# Mutating a minibinder against an Aliarcobacter butzleri GGDEF domain-containing protein

Target sequence: MKHKVDELYSMAQNLEQQASIDILTGIFNRMKFEEYFDLEVQKAKMHRNPLSIILLDIDDFKKVNDTFGHNEGDEVIKSISNLLTKNVRGTDTLSRWGGEEFVILLPSTSLEQAKIVANNLRKIIFDHDFNIPQQKISCSFGVAIYNPEDTKEELFKRVDKILYKAKNSSKNIVFGEDELDDLTIN

Starting binder, 69 residues: MTGYQRFSALDFELLRRALREGRDDLVERLDRERLEFFREHFGGMPDNREAYDSVPLPTMIEFFARVTA

Structure prediction before any mutation:
């Protein structure tokens, strides 16, 4: 028991000594997300549970930086990170994926449920007062489900394509896999 | 580090070891006991990541030590 307890304390502290945390936001970085993704896939296969992923990007972020400076852009990123931290489930994995991108992994969650989660987060972000004069901040979202035949690369590429379509539509919107091939004009 | 980050570091490392060793019994035990831990400390599934901040590290350690004993 004592040796086990000492080992567990060491595990808990090891995360602080690895480069696994995004310095600006304090949430996991991309490297830690991919590590946890690999484990969640194995668990989902074992239990035959759905596993979904959300990728999101801040709409018109270059304009924020160009108009108000990079310090204000950094404050927007931190504010969005805090909103996500408070509003994703405690069992979800959240990371900063890139400069203005965040990723969320949702265990035991279907595509339809993940789209509901994404849309709730979209509304929370859109309704938030970022204290930027005459500038509304929104995010666009891509949502995909892990299929058993997916490689990690294939899934990430698919969700990135879905997000790309959302960003090139109205913005401030959630697209799922249905929208990837949807040609309906309504 | 946040409570979520401490909990997930322990949980995922122990899961990784169980999967590598083919210990399906331990994976199932971790899953079952995690739900009981959530019920005991959060009244059900944790609403968000900040929920974990109410749980001290020694309590997390005791839990994982018991489950993997």
């Amino acid at each position: 028991m004592k040796h086990k307890v000492d080992e567990l304390y060491s595990m808990a502290q090891n995360l602080e000594q690895q480069a696994s945390i995004d310095i600006l936001t304090g949430i996991f970085n991309r490297m830690k997300f991919e590590e946890y993704f690999d484990l969640e896939v194995q668990k989902a296969k074992m239990h035959r549970n759905p596993l979904s992923i959300i990728l999101l990007d801040i709409d018109d972020f270059k304009k924020v930086n160009d108009t108000f400076g990079h310090n204000e852009g950094d404050e927007v990123i931190k504010s969005i990170s805090n909103l996500l931290t408070k509003n994703v489930r405690g069992t979800d994995t959240l990371s900063r994926w890139g400069g203005e991108e965040f990723v969320i992994l949702l265990p035991s969650t279907s595509l339809e449920q993940a789209k509901i989660v994404a849309n709730n987060l979209r509304k929370i972000i859109f309704d938030h007062d970022f204290n930027i004069p005459q500038q509304k901040i929104s995010c666009s979202f891509g949502v995909a489900i892990y299929n058993p035949e997916d490689t990690k690369e294939e899934l990430f590429k698919r969700v990135d394509k879905i997000l790309y379509k959302a960003k090139n539509s109205s913005k401030n919107i959630v697209f799922g896999e249905d929208e990837l091939d949807d040609l309906t004009i309504n | 580090m946040t409570g979520y980050q401490r909990f997930s570091a322990l949980d995922f490392e122990l899961l990784r070891r169980a999967l590598r060793e083919g210990r399906d019994d331990l994976v199932e035990r971790l899953d079952r006991e995690r739900l009981e831990f959530f019920r005991e400390h959060f009244g059900g599934m944790p609403d968000n990541r900040e929920a974990y901040d109410s749980v001290p590290l020694p309590t997390m350690i005791e839990f994982f030590a018991r489950v993997t004993a």

The site on this GGDEF domain-containing protein combines helices and loops. The binder's first helix lies against target residues L8, M11, A12, L15, F28, Y36 and L39, a largely hydrophobic surface bordered by glutamates. Its second helix meets target K43, M46 and H47, its third helix and the preceding loop follow target T85 to L94, and its fourth helix covers target V5, L8 and Y9.

All structures and binding changes here are computed by a model that predicts and rates each interface, and none is measured.

## F12H

Replacing binder F12 with histidine makes predicted binding stronger. The phenylalanine, in the first helix, rests against target Y36, L39 and E40. Histidine keeps these neighbors and adds a hydrogen bond to E40, so a ring that can donate such a bond probably suits this partly acidic surface better. Elsewhere, binder L15 gains contact with target L39, and binder R17 loses its salt bridge to target E7. The mutant becomes the current lead.

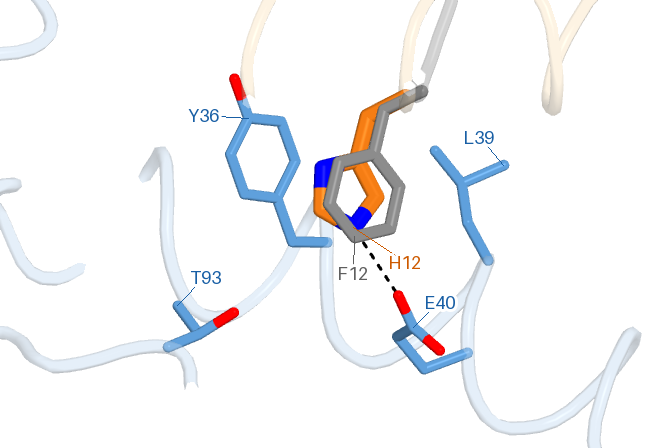
Binder F12H, with the old side chain in gray, the new one in orange, and target Y36, L39, E40 and T93 in blue. Here and below, any dashes link polar atoms that lie close in one sampled model; the text goes by what most predictions agree on, which may be fewer bonds.

## G3A

G3A is computed to be favorable and is carried forward. Neither residue makes steady contact with the target, so the contacts do not explain the gain. Alanine favors helices more than glycine does and may steady the start of the binder's first helix.

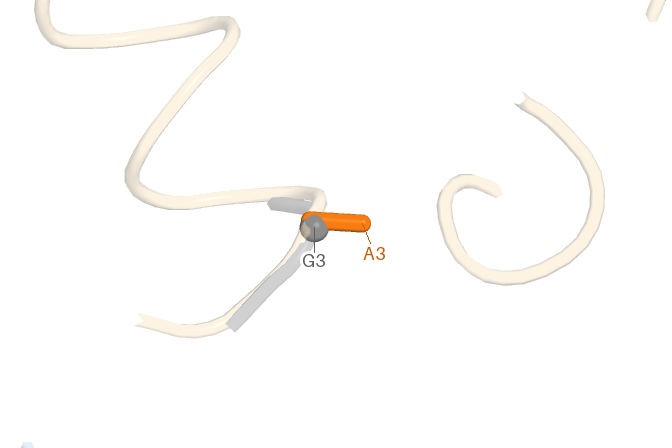
Binder G3A, with no target residue near enough to be drawn.

## D31T, N48D and E62L

With D31T, N48D and E62L together, predicted binding is far weaker, and the binder can no longer be placed reliably. In the current lead, binder D31 in the second helix forms a salt bridge with target K43 and a hydrogen bond with target H47. Binder N48 only grazes the target, and E62 has no steady partner there. Losing the aspartate's charge is a plausible cause, although no mutant isolates it. The mutations are dropped.

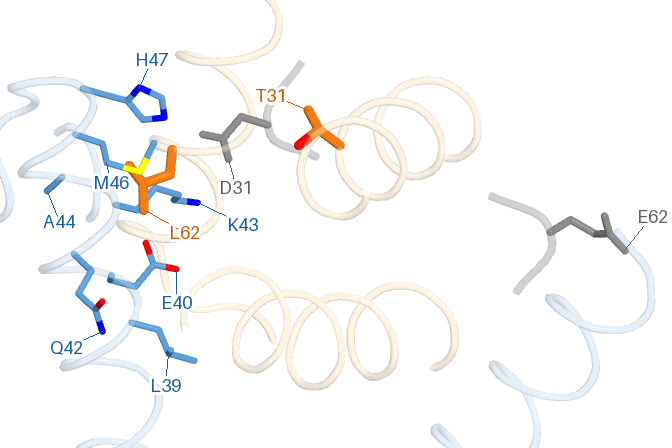
Binder D31T and E62L, overlaid on the current lead's pose, with target residues including K43, M46 and H47.

## R17N

R17N leaves predicted binding about the same and is not kept. In the current lead, this first-helix arginine lies against target M11 and again pairs with target E7. The shorter asparagine merely brushes M11, which suggests that the salt bridge contributes little.

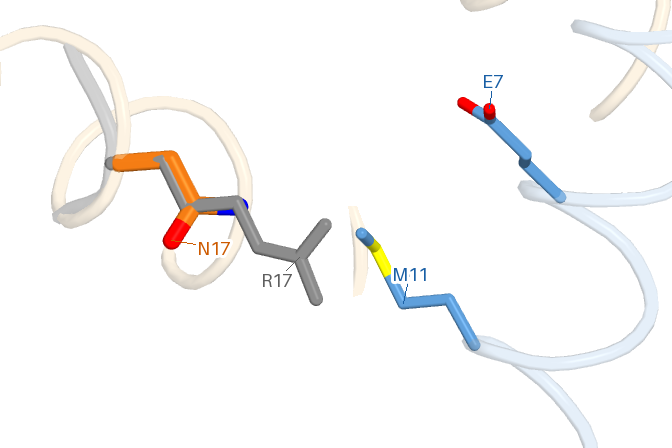
Binder R17N beside target E7 and M11.

## E50D

Shortening binder E50 to aspartate is computed to be neutral. The glutamate, in the third helix, makes only glancing contact with target K86, and aspartate has no steady contact, so there is apparently little to lose. The current lead stands.

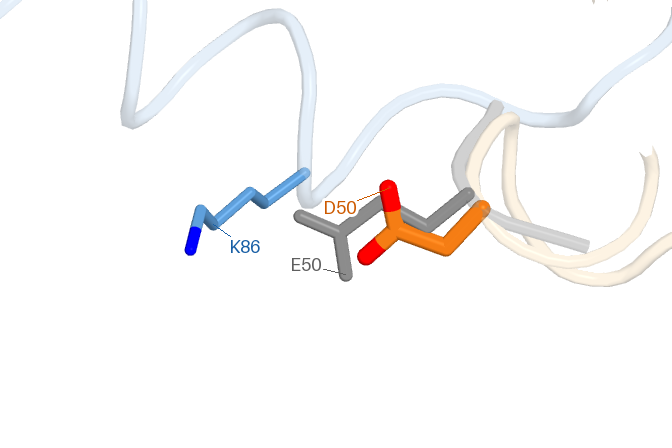
Binder E50D with target K86.

## E13P

E13P is computed to be highly unfavorable and is discarded. Binder E13 lies against target M11 and L15, close to the like charge of target E35. The mutant yields no dependable complex. Proline lacks the backbone hydrogen needed within a helix, so it probably distorts the first helix, outweighing any relief of repulsion.

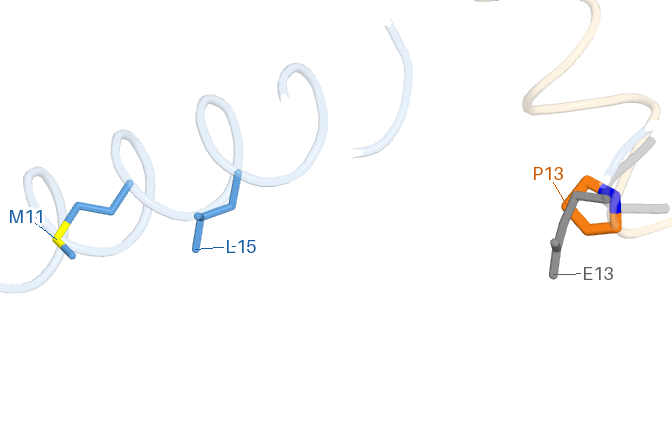
Binder E13P with target M11 and L15.

## R34W, N48T and F64W

Predicted binding is weaker for the combination of R34W, N48T and F64W. Binder W34 removes a positive charge near target K43 but finds no steady partner, T48 gives up the asparagine's faint contacts, and W64 meets target L8 as the phenylalanine does. Binder Y4 also loses target F28 while gaining G90, and binder L19 and F38 lose target L39 and T91, respectively. The bulky tryptophans may disturb how the binder sits, but the effects cannot be separated. None of the three is kept.

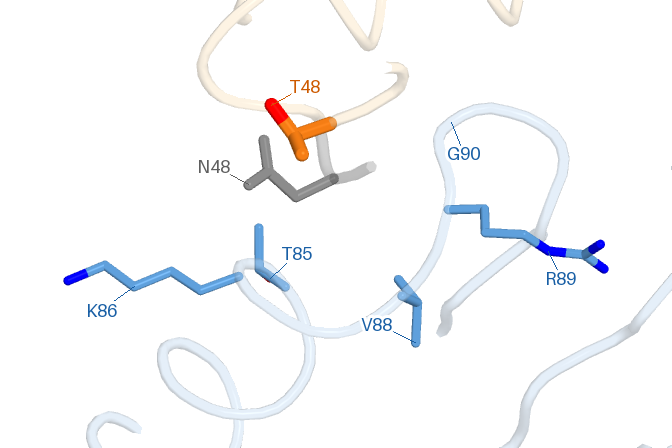
Binder N48T with target T85, K86, V88, R89 and G90.

## A65E

A65E weakens predicted binding, so alanine stays. In the fourth helix, binder A65 fits against target K4 and V5, whereas glutamate retains only V5 and forms no salt bridge with the lysine. Binder L10 and E13 also lose contact with target L15. A small nonpolar side chain seems to suit this spot better than a long charged one.

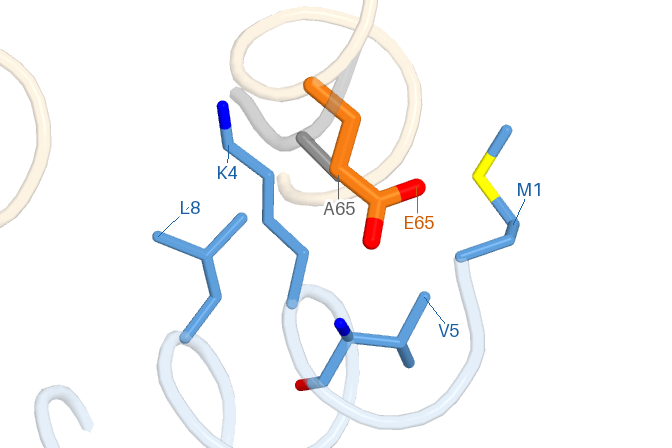
Binder A65E with target M1, K4, V5 and L8.

## R6N, L10F and H12I

The mutant carrying R6N, L10F and H12I has far weaker predicted binding and is set aside. In the current lead, binder R6 pairs with target E16, L10 nestles among target M11, A12 and L15, and H12 hydrogen-bonds to target E40. The mutations remove the charge and the bonding ring and enlarge the leucine. With no reliable placement of the mutant, their separate roles are unclear.

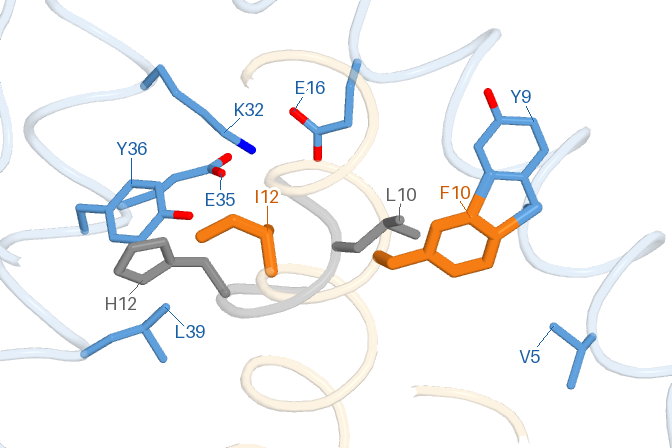
Binder H12I and L10F, with target residues including E16, E35, Y36 and L39.

## L10R

On its own, L10R is computed to be highly unfavorable, and leucine is retained. Binder L10 occupies the nonpolar patch of target M11, A12 and L15, and the mutant has no trustworthy bound arrangement. Burying a charge against that patch is likely too costly.

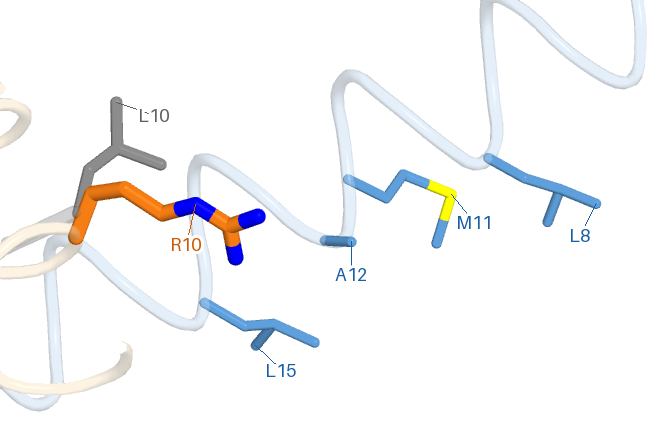
Binder L10R with target L8, M11, A12 and L15.

## S8H, R49L and E62D

Predicted binding is far stronger with S8H, R49L and E62D, and all three enter the current lead. Binder S8 touches only target F28, while histidine also reaches target Y36 and T93 and hydrogen-bonds to T93.

In the third helix, binder L49 keeps the arginine's contacts with target T85, V88 and L94 and adds G90. A hydrogen bond to the backbone of target D92 gives way to one between the backbones of L49 and target T85. Binder D62 only skims target V5, while binder Y4 and N48 gain hydrogen bonds to the backbones of target L94 and K86, respectively. Better filling at position 8 and a nonpolar fit at 49 are both plausible contributors, but neither is tested alone.

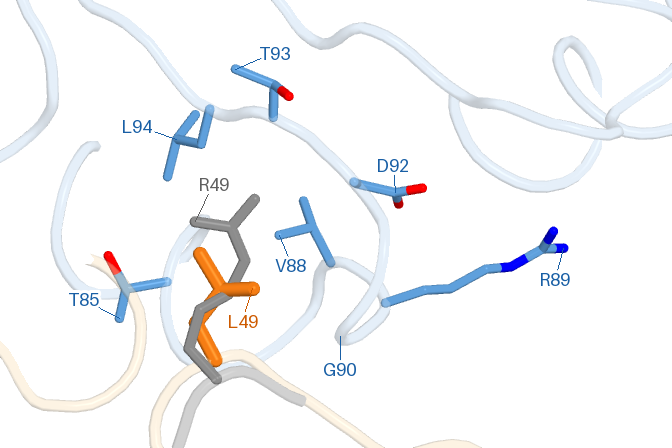
Binder R49L, with target residues including T85, V88, G90 and L94.

## E13D

E13D has little effect on predicted binding and is not adopted. Aspartate stays against target M11 but no longer reaches target L15. This tolerance supports the inference that proline at binder position 13 acts mainly by disrupting the helix.

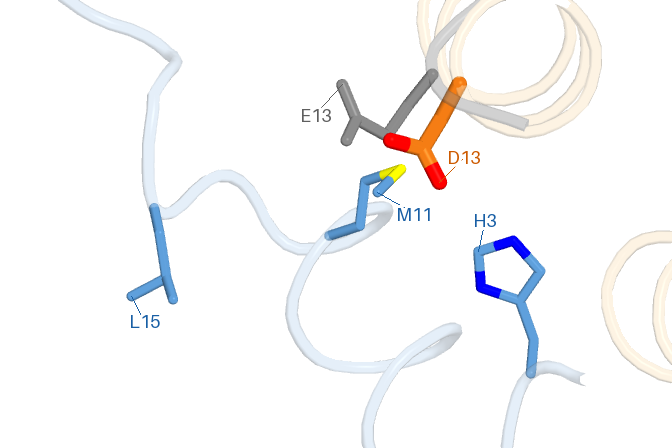
Binder E13D with target H3, M11 and L15.

## R6I

R6I is computed to be roughly neutral, and the current lead keeps arginine. Isoleucine gives up the salt bridge to target E16 and makes only slight contact with target A12. That charge pair appears dispensable here, hinting that its loss alone may not explain the earlier mutant containing R6N.

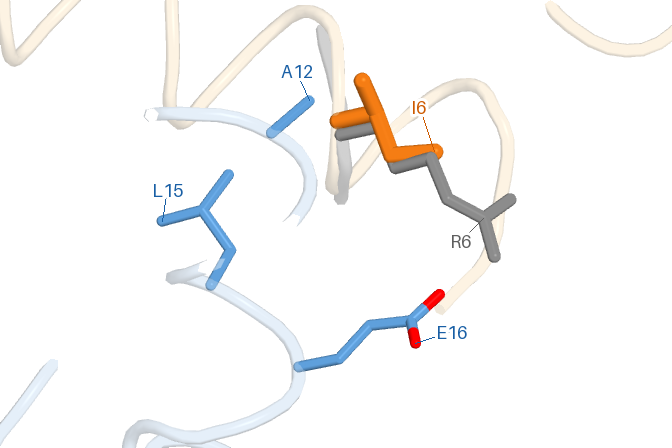
Binder R6I with target A12, L15 and E16.

## Y4A, E28G and N48G

Together, Y4A, E28G and N48G leave predicted binding essentially unchanged. Binder A4 loses the tyrosine's contact with target F28 and its hydrogen bonds to the backbones of target D92 and L94. Binder G28 scarcely reaches target H47, and G48 trades a hydrogen bond to target K86 for a backbone bond to target V88. Gains may offset losses, or these contacts may matter little. The mutations are not carried forward.

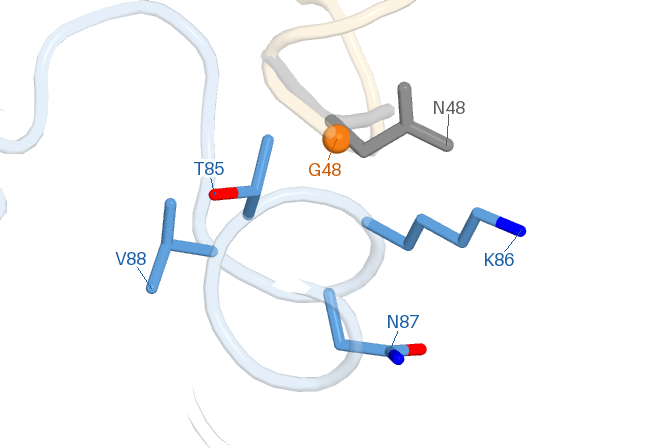
Binder N48G with target T85, K86, N87 and V88.

## A9E

For A9E, predicted binding is about level with the current lead. Glutamate preserves the alanine's contact with target L15 and adds a salt bridge to target K32 and a hydrogen bond to target Y36. However, binder L10 and E13 lose target L15. Those losses, or the cost of stripping water from a charge, may cancel the new bonds. Alanine stays.

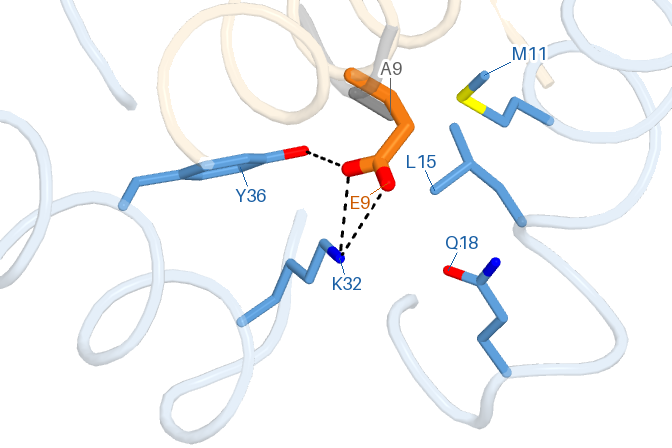
Binder A9E, with target residues including L15, K32 and Y36.

## The final design and what the target wants

The best design carries G3A, S8H, F12H, R49L and E62D. Its interface is modelled with confidence, and its predicted binding is far stronger than that of the starting binder.

Final sequence: MTAYQRFHALDHELLRRALREGRDDLVERLDRERLEFFREHFGGMPDNLEAYDSVPLPTMIDFFARVTA

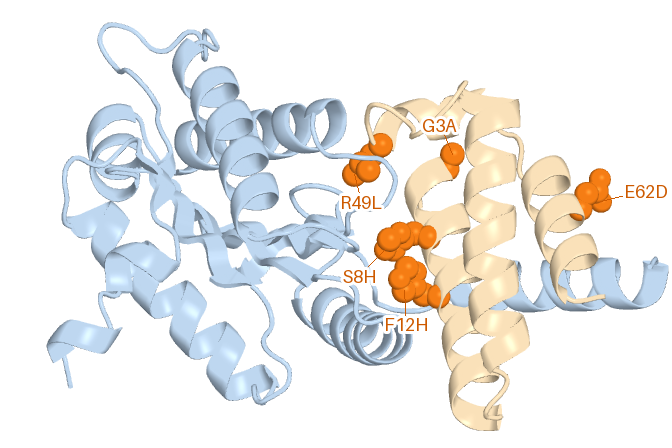
The final complex, with the target in pale blue, the binder in pale orange, and side chains that differ from the start as orange spheres.

The predictions favor an unbroken first helix in the binder, with alanine at 3, leucine at 10 against target M11, A12 and L15, and histidine at 12 bonding to target E40. They also favor, as a set with binder D62, histidine at 8 against target F28, Y36 and T93 and leucine at 49 against target V88 and L94. Alanine at binder position 65 suits target K4 and V5, and, less certainly, aspartate at 31 suits target K43.

The changes to avoid in the binder are proline within the first helix, arginine at 10 and glutamate at 65. Salt bridges from binder positions 6, 9 and 17 make little difference to predicted binding.